Nanobody design against a Marinobacter ArsR family regulator

The target is an ArsR family transcriptional regulator from an unclassified Marinobacter.

Target sequence: MKKEAPAATAKRLRKYITPRHRRLIVALLIGPLPRETADRVAGASNSPHYIRDLRDKFHLNIYTERVERIDRDGHSTRPGIYHLQADSRELAELLISSALPDWPTPDDDTRG

Starting nanobody, numbered sequentially like the target: EVQLVESGGGLVQAGGSLRLSCVASGITLDDNMLAWYRQPPGNERDWVATILLSFTQYADSVKGRFTVSRDNAKNTLYLQMNSLEPEDTATYYCWDINNDIWGQGTLVTVSS

Co-folded model of the target and the binder:
């Protein structure tokens, strides 16, 4: 049995999207998102919290690519690069669709 | 009050060029994530280009023909569109993703 359709999921969950979640979803739709950019996009140094929300509460499949780095203090760090997976693209677009003026729907029957 | 206003749209022949402007007031665009989207008649709104600081990304369909830039002194986002094709016909919107503010759109019509 298939999970809820993306349009129904987005309609139910869109009211819980915050500005920070929206900015991150848009950034993920555009392309791979390094952690440092995600912090700037979210407007806080706590972007991993918002990425976890997108995964857990908004059901977005986001892969974290790990890139090994050595910081200036000699510590190994593994900053993430976030990748929205293709199977979540429709849901992600629908989660932000109410913020876009004049958004047409491909299926017209249910529009009020 | 925060506001984005697009201008520079119009009718142009295929192969021509246009420069779109998006002037912001009430905010500074320096660090914001900014994008251009377009909505072809009767179609969904499509991503065109994004700028974050000095990093730019483009949709494949416009890469090499369109250039996004910003002028911080004028608080303005630009889209230079060259080698225009009929499929570039759309209403073009600028979006300040940080503040979730859209402009009203400017219509570009490319005739063959």
């Amino acid at each position: 049995m298939k999970k809820e359709a993306p349009a129904a999921t987005a309609k139910r969950l869109r009211k819980y999207i915050t500005p920070r979640h929206r900015r991150l979803i848009v950034a993920l739709l555009i392309g791979p998102l390094p952690r440092e950019t995600a912090d700037r996009v979210a407007g806080a140094s706590n972007s991993p919290h918002y990425i976890r929300d997108l995964r857990d509460k908004f059901h977005l499949n986001i892969y974290t690519e790990r890139v090994e780095r050595i910081d200036r203090d000699g510590h190994s760090t593994r900053p993430g690069i976030y990748h929205l997976q293709a199977d979540s693209r429709e849901l992600a677009e629908l989660l932000i669709s109410s913020a876009l003026p004049d958004w047409p729907t491909p299926d017209d029957d249910t529009r009020g | 009050e925060v506001q984005l206003v697009e201008s520079g749209g119009g009718l142009v022949q295929a192969g021509g060029s246009l420069r779109l402007s998006c002037v912001a007031s009430g905010i500074t665009l320096d660090d914001n994530m900014l994008a251009w989207y377009r909505q072809p008649p009767g179609n969904e709104r499509d991503w065109v280009a994004t700028i974050l600081l000095s990093f730019t990304q483009y949709a494949d369909s416009v890469k090499g023909r369109f250039t996004v830039s910003r002028d911080n002194a004028k608080n303005t986002l630009y889209l230079q569109m060259n080698s225009l094709e009929p499929e570039d016909t759309a209403t073009y919107y600028c979006w300040d993703i940080n503040n979730d503010i859209w402009g009203q759109g400017t219509l570009v019509t490319v005739s063959s």

All structures and binding outcomes here are computed, and none has been checked by experiment.

Step 1 tests D100E in the binder's CDR3, and the variant is predicted to underperform the starting design. The mutation keeps the negative charge and lengthens the side chain by one carbon. Neither design docks convincingly, so there are no contacts to explain the difference. The starting design remains the template, the best design so far, on which each variant is built.

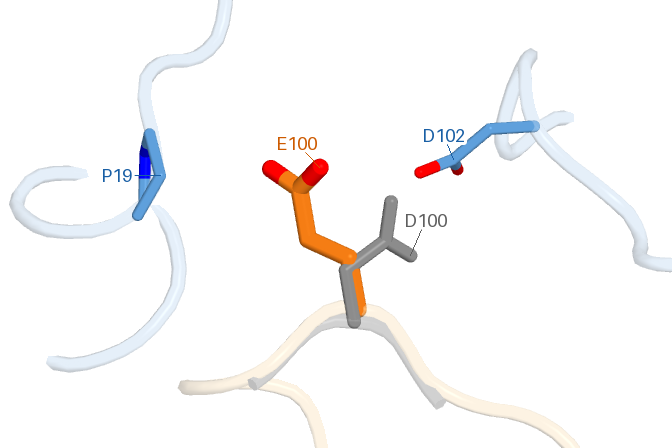
D100E near target Pro19 and Asp102, with the old binder laid onto the new pose, the old side chain in gray, the new one in orange and target residues in blue. Throughout, dashed lines are the polar contacts of just the one model drawn; the text follows the consensus of the predictions, so the two can differ.

In step 2, the variant carrying L52T, N98A and D100F is a weaker predicted binder than the template. It makes CDR2 more polar and CDR3 more hydrophobic. The binding mode stays uncertain, the loss cannot be assigned to one mutation, and none is kept.

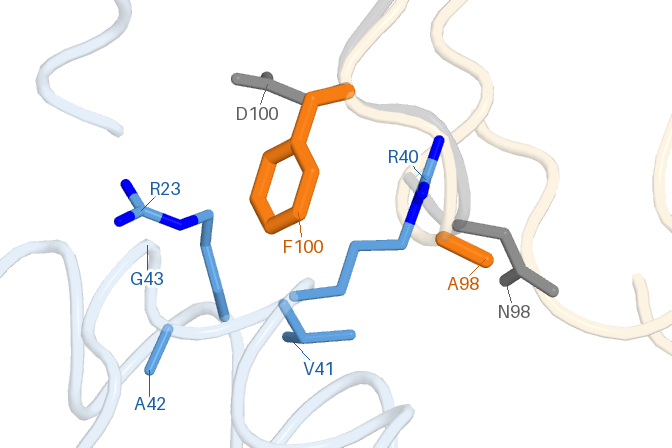
D100F and N98A with target Arg23, Arg40, Val41, Ala42 and Gly43, the old binder laid onto the new pose.

Step 3 combines W95Y, I97V and N98Y, which weakens predicted binding. Two CDR3 side chains shrink, while a small amide becomes an aromatic ring. With no reliable placement before or after, the cause is unclear, and the template stands.

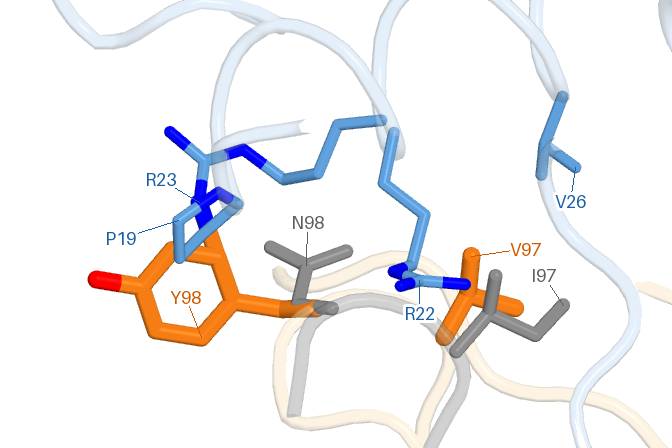
N98Y and I97V with target Pro19, Arg22, Arg23 and Val26, the old binder laid onto the new pose.

Step 4 assesses T50V, I97A and D100E, and the binder is expected to underperform the template. CDR2 loses a hydroxyl, CDR3 loses hydrophobic bulk, and the longer acid of step 1 returns. There is still no trustworthy interface to interpret, and the set is dropped.

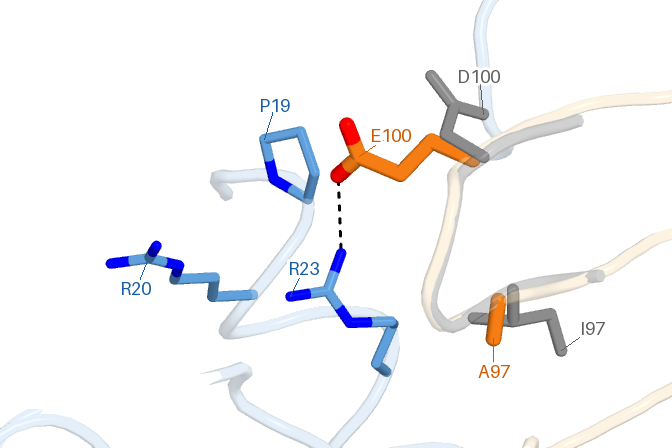
D100E and I97A with target Pro19, Arg20 and Arg23, the old binder laid onto the new pose.

In step 5, N98D gives a far stronger predicted binder. The nanobody now settles into a defined pose, in which its Asp98 forms a salt bridge with target Arg23 and a backbone hydrogen bond to target Arg22. Asparagine and aspartate have nearly the same shape, so the gain probably comes from bringing a negative charge to these neighboring helical arginines. This variant becomes the template.

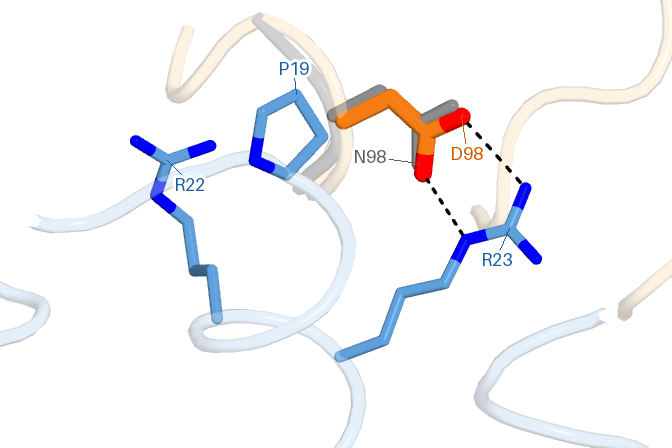
N98D with target Pro19, Arg22 and Arg23, the old binder laid onto the new pose.

Step 6 introduces L52F, S54D and I97V, which improves predicted binding. In CDR2, Leu52 rested only against target Val41, whereas the larger Phe52 also reaches Arg23. Ser54 had no stable partner, but Asp54 forms a salt bridge with target Arg40. In CDR3, Val97 preserves the isoleucine's backbone hydrogen bond to target Arg22 and its packing against Arg22, Arg23 and Val26. Elsewhere, binder Met33 gains contact with target Val26, and binder Trp102 with target Pro101. Both the wider packing and the new charge pair may help, though their shares cannot be separated. All three mutations enter the template.

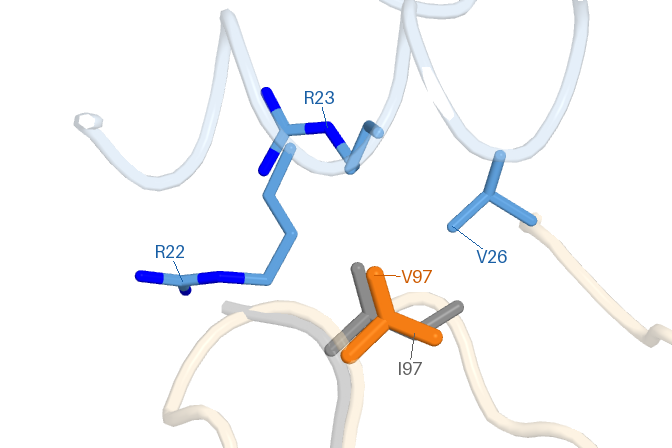
I97V with target Arg22, Arg23 and Val26.

Step 7 tests M33L, F52L and D100G, and the binder falls far below the template in predicted binding. The pose is no longer reliable. In the template, Met33 in CDR1 and Phe52 both cover target Arg23 and Val41, while Asp100 lies against target Arg22 and hydrogen bonds to target Ser97. Leu52 supported a pose in step 5, so that reversal is unlikely to be the whole cause. The set is discarded.

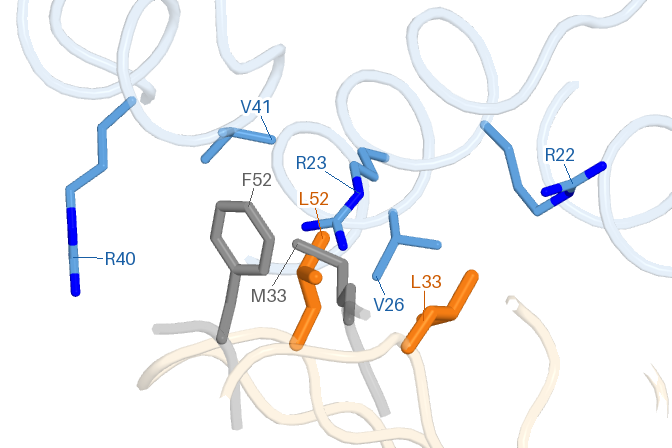
M33L and F52L with target Arg22, Arg23, Val26, Arg40 and Val41.

In step 8, the variant with L53I, W95I and D98S is a much weaker predicted binder. Binder Leu53 only grazes target Arg40, but Trp95 spans target Arg22, Val26 and Ile96, and Asp98 holds the salt bridge to Arg23. Losing the broad ring, the charge or both plausibly explains why the variant has no settled pose. The template is unchanged.

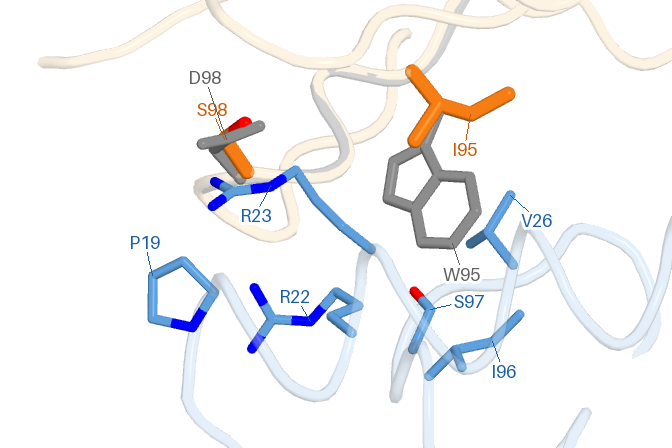
D98S and W95I with target Pro19, Arg22, Arg23, Val26, Ile96 and Ser97, the variant laid onto the template's pose.

Step 9 combines M33Q, T50L and D98W, which sharply weakens predicted binding. A polar amide replaces the methionine lying on target Val26 and Val41, a bulky neutral ring replaces the acid paired with Arg23, and leucine replaces a threonine that only brushes target Ile30. Any of these could contribute to the loss of a defined pose, and none is kept.

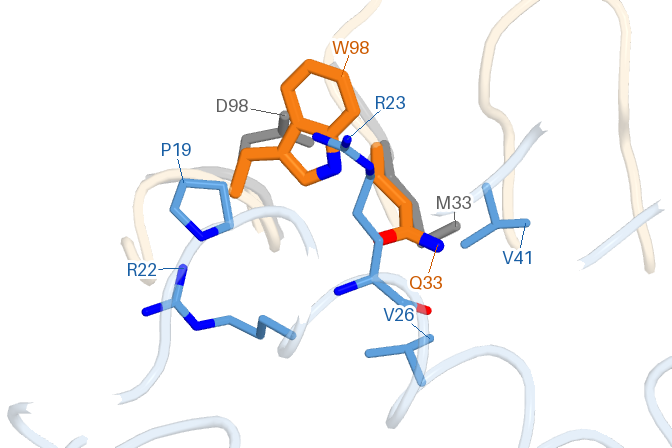
D98W and M33Q with target Pro19, Arg22, Arg23, Val26 and Val41, the variant laid onto the template's pose.

Step 10 assesses V97E, and the binder is predicted to underperform the template by a wide margin. An acid might seem to suit the nearby target Arg22 and Arg23, but Val97 packs against them and against the nonpolar Val26. A carboxylate would probably be partly buried there, at the cost of shedding its water. The variant no longer docks convincingly, so valine stays.

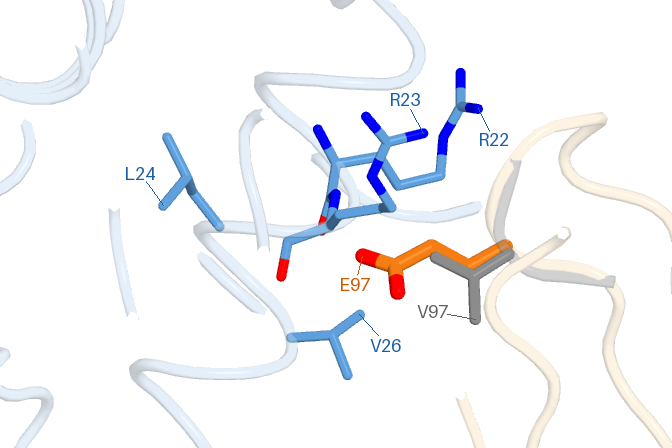
V97E with target Arg22, Arg23, Leu24 and Val26, the variant laid onto the template's pose.

In step 11, M33T yields a far weaker predicted binder. Met33 stretches across target Arg23, Val26 and Val41, whereas the threonine variant has no dependable pose. A short, branched, polar side chain probably cannot fill this space. The leucine and glutamine tried earlier fit a preference for methionine's flexible, nonpolar chain, although both came with other mutations. Met33 stays.

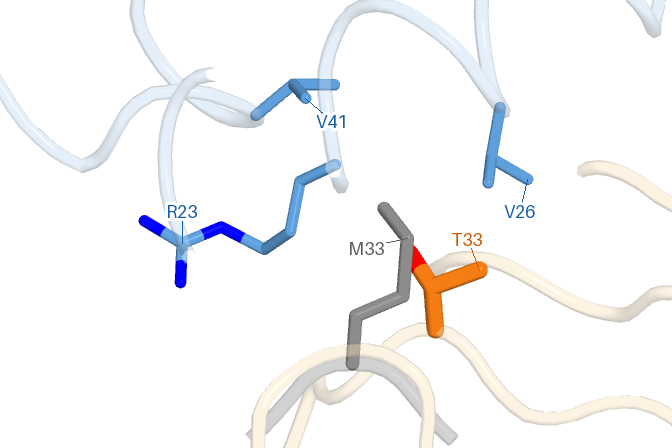
M33T with target Arg23, Val26 and Val41.

Step 12 makes L53F in CDR2, which improves predicted binding. Leu53 had only a marginal contact with target Arg40, and Phe53 has no persistent target contact at all, so the contacts do not explain the gain. An indirect effect on the loop's shape is possible. Phe53 is carried into the template.

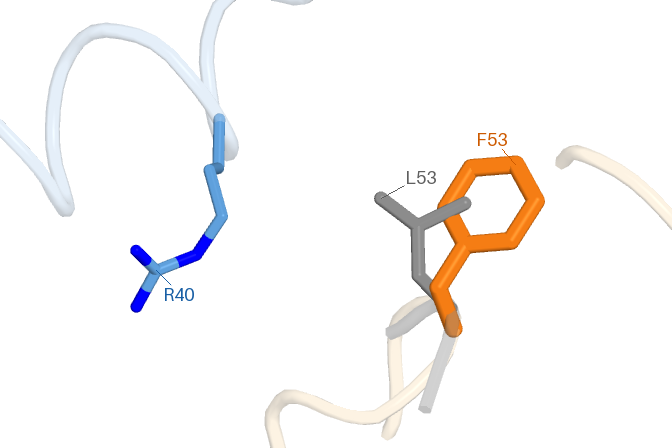
L53F with target Arg40.

Step 13 tests F52D, D98E and N99D, and the binder is expected to fall well short of the template. The variant is more acidic, yet its placement becomes uncertain. It loses the ring that covers target Arg23 and Val41, lengthens the acid paired with Arg23, and adds a charge at the edge of Arg22. Extra negative charge apparently does not make up for disturbed fit, and the set is dropped.

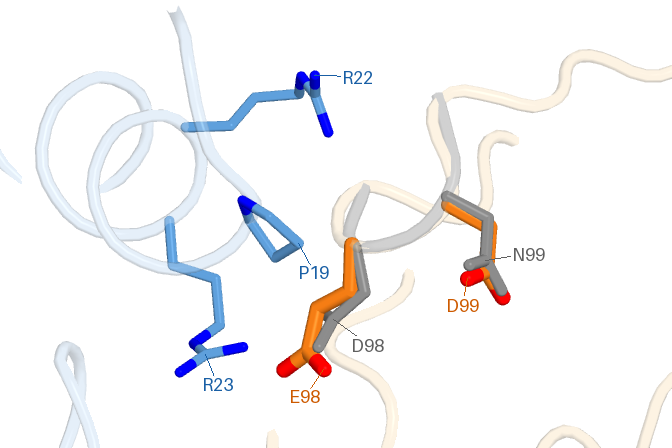
D98E and N99D with target Pro19, Arg22 and Arg23, the variant laid onto the template's pose.

In step 14, the N99I variant is predicted to bind about as well as the template. Asparagine and isoleucine both just skim target Arg22, which suggests that this CDR3 position is peripheral. Binder Phe55 picks up a contact with target Ile30, without evident benefit. The template keeps Asn99.

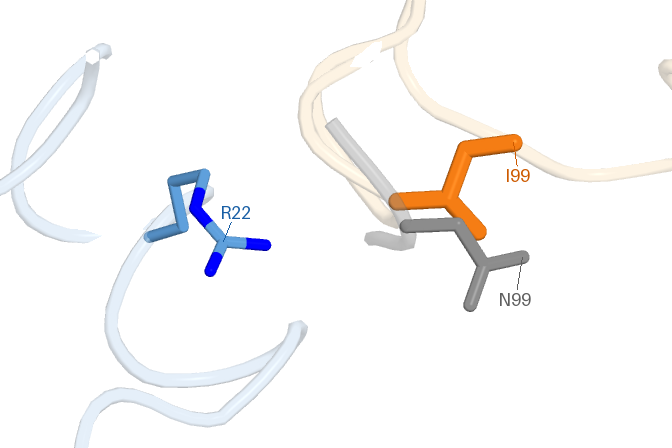
N99I with target Arg22.

Step 15 combines T50S, F52Y and D98T, which greatly weakens predicted binding. The mutations trim the threonine now resting on target Ile30, add a hydroxyl to the ring over Arg23 and Val41, and remove the charge paired with Arg23. No reliable pose remains. Given step 5, the lost acid is a likely contributor, though it is not isolated here. The template stands.

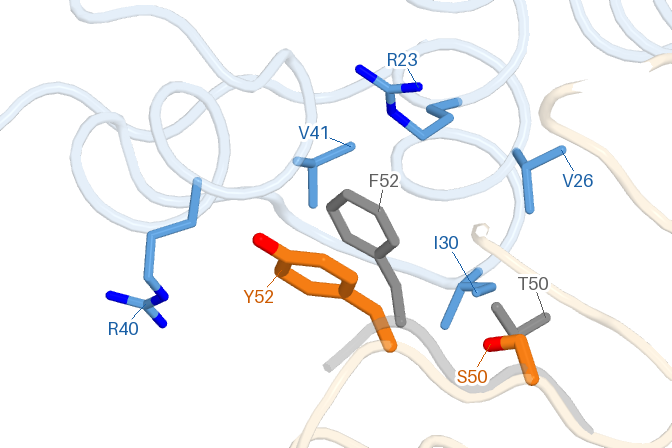
F52Y and T50S with target Arg23, Val26, Ile30, Arg40 and Val41, the variant laid onto the template's pose.

Step 16 assesses F52Y, F55D and D100N, and the binder is predicted to underperform the template. It still docks, so Tyr52 need not abolish the pose. The tyrosine keeps the packing on target Arg23 and Val41 and adds hydrogen bonds to the backbone of Arg40 and Val41. Binder Asp55 forms a salt bridge with target Arg40 but gives up the phenylalanine's packing on Thr37 and Val41. Binder Asn100 stays against target Arg22 and reaches Ala99, but lacks the hydrogen bond that the template's Asp100 makes to target Ser98. Binder Val97 and Asp98 also lose contact with target Val26 and Pro19, respectively. The new polar bonds seem not to repay these losses, and the set is discarded.

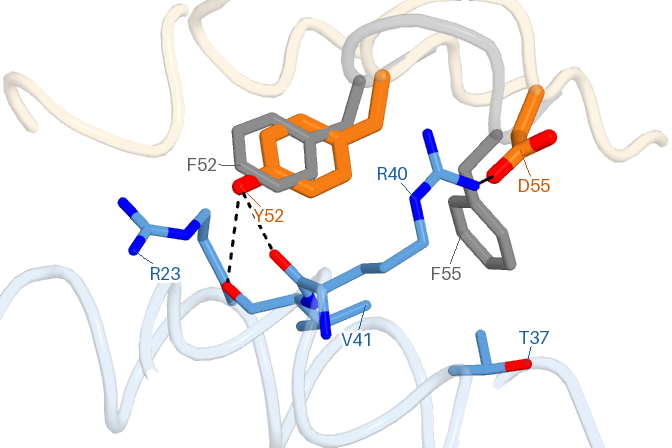
F52Y and F55D with target Arg23, Thr37, Arg40 and Val41.

In step 17, the variant with F52Y, F55H and D98R is a far weaker predicted binder. Both CDR2 rings on target Val41 become more polar, and a positive charge replaces the acid facing target Arg23. Repulsion is a plausible reason that no clear pose emerges, although the three effects cannot be separated. The template is retained.

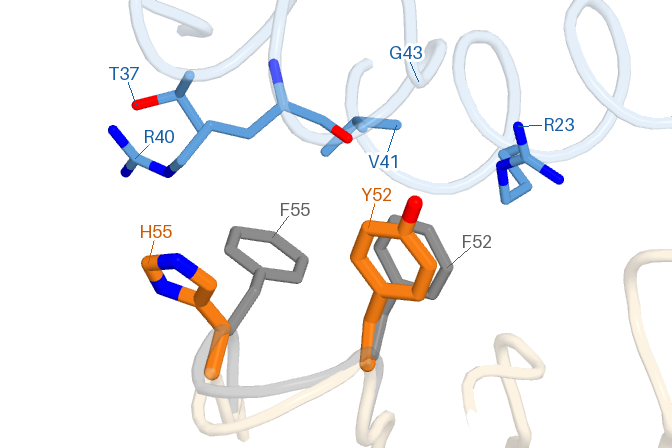
F52Y and F55H with target Arg23, Thr37, Arg40, Val41 and Gly43, the variant laid onto the template's pose.

The best design overall is the template from step 12, carrying L52F, L53F, S54D, I97V and N98D. It is predicted to bind far better than the starting nanobody, with moderate confidence in the interface.

Final sequence: EVQLVESGGGLVQAGGSLRLSCVASGITLDDNMLAWYRQPPGNERDWVATIFFDFTQYADSVKGRFTVSRDNAKNTLYLQMNSLEPEDTATYYCWDVDNDIWGQGTLVTVSS

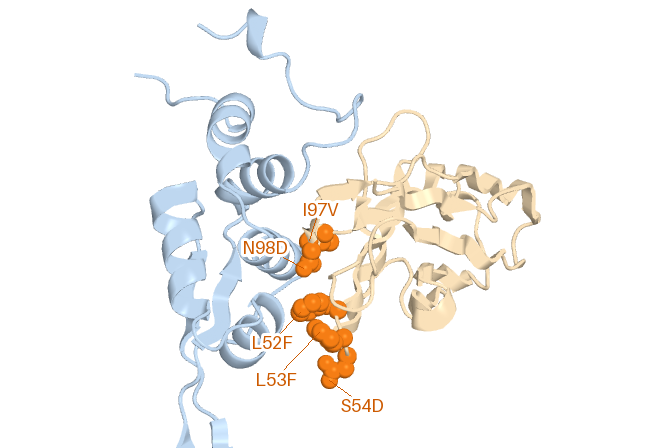
The final complex, with the target in pale blue, the binder in pale orange and the side chains that differ from the start as orange spheres.

The predictions favor a binder that pairs one well-placed acid with close nonpolar packing. The clearest preference is for aspartate at binder position 98, beside target Arg22 and Arg23. Next to it, position 97 suits valine or isoleucine against target Val26, and position 33 suits methionine across Arg23, Val26 and Val41. Combined mutations give more tentative support to the aromatic Trp95 over target Val26 and Ile96, to Phe52 and Phe55 around target Val41, and to Asp100 near target Arg22.

Binder Trp47, Thr50 and Gln57 complete the modelled interface around target Ile30, while framework Arg45 and Trp102 meet the target loop around Leu100. Phe53 is favored for no visible reason, and position 99 accepts either asparagine or isoleucine. The salt bridge from Asp54 to target Arg40 is not among the final contacts, so its value is uncertain.

The predictions argue against giving up Asp98, putting an acid at position 97, shortening Met33 to a polar residue, or trading aromatic packing for more charge. This surface is rich in arginine, but an acid appears to help only where it leaves the nonpolar contacts intact.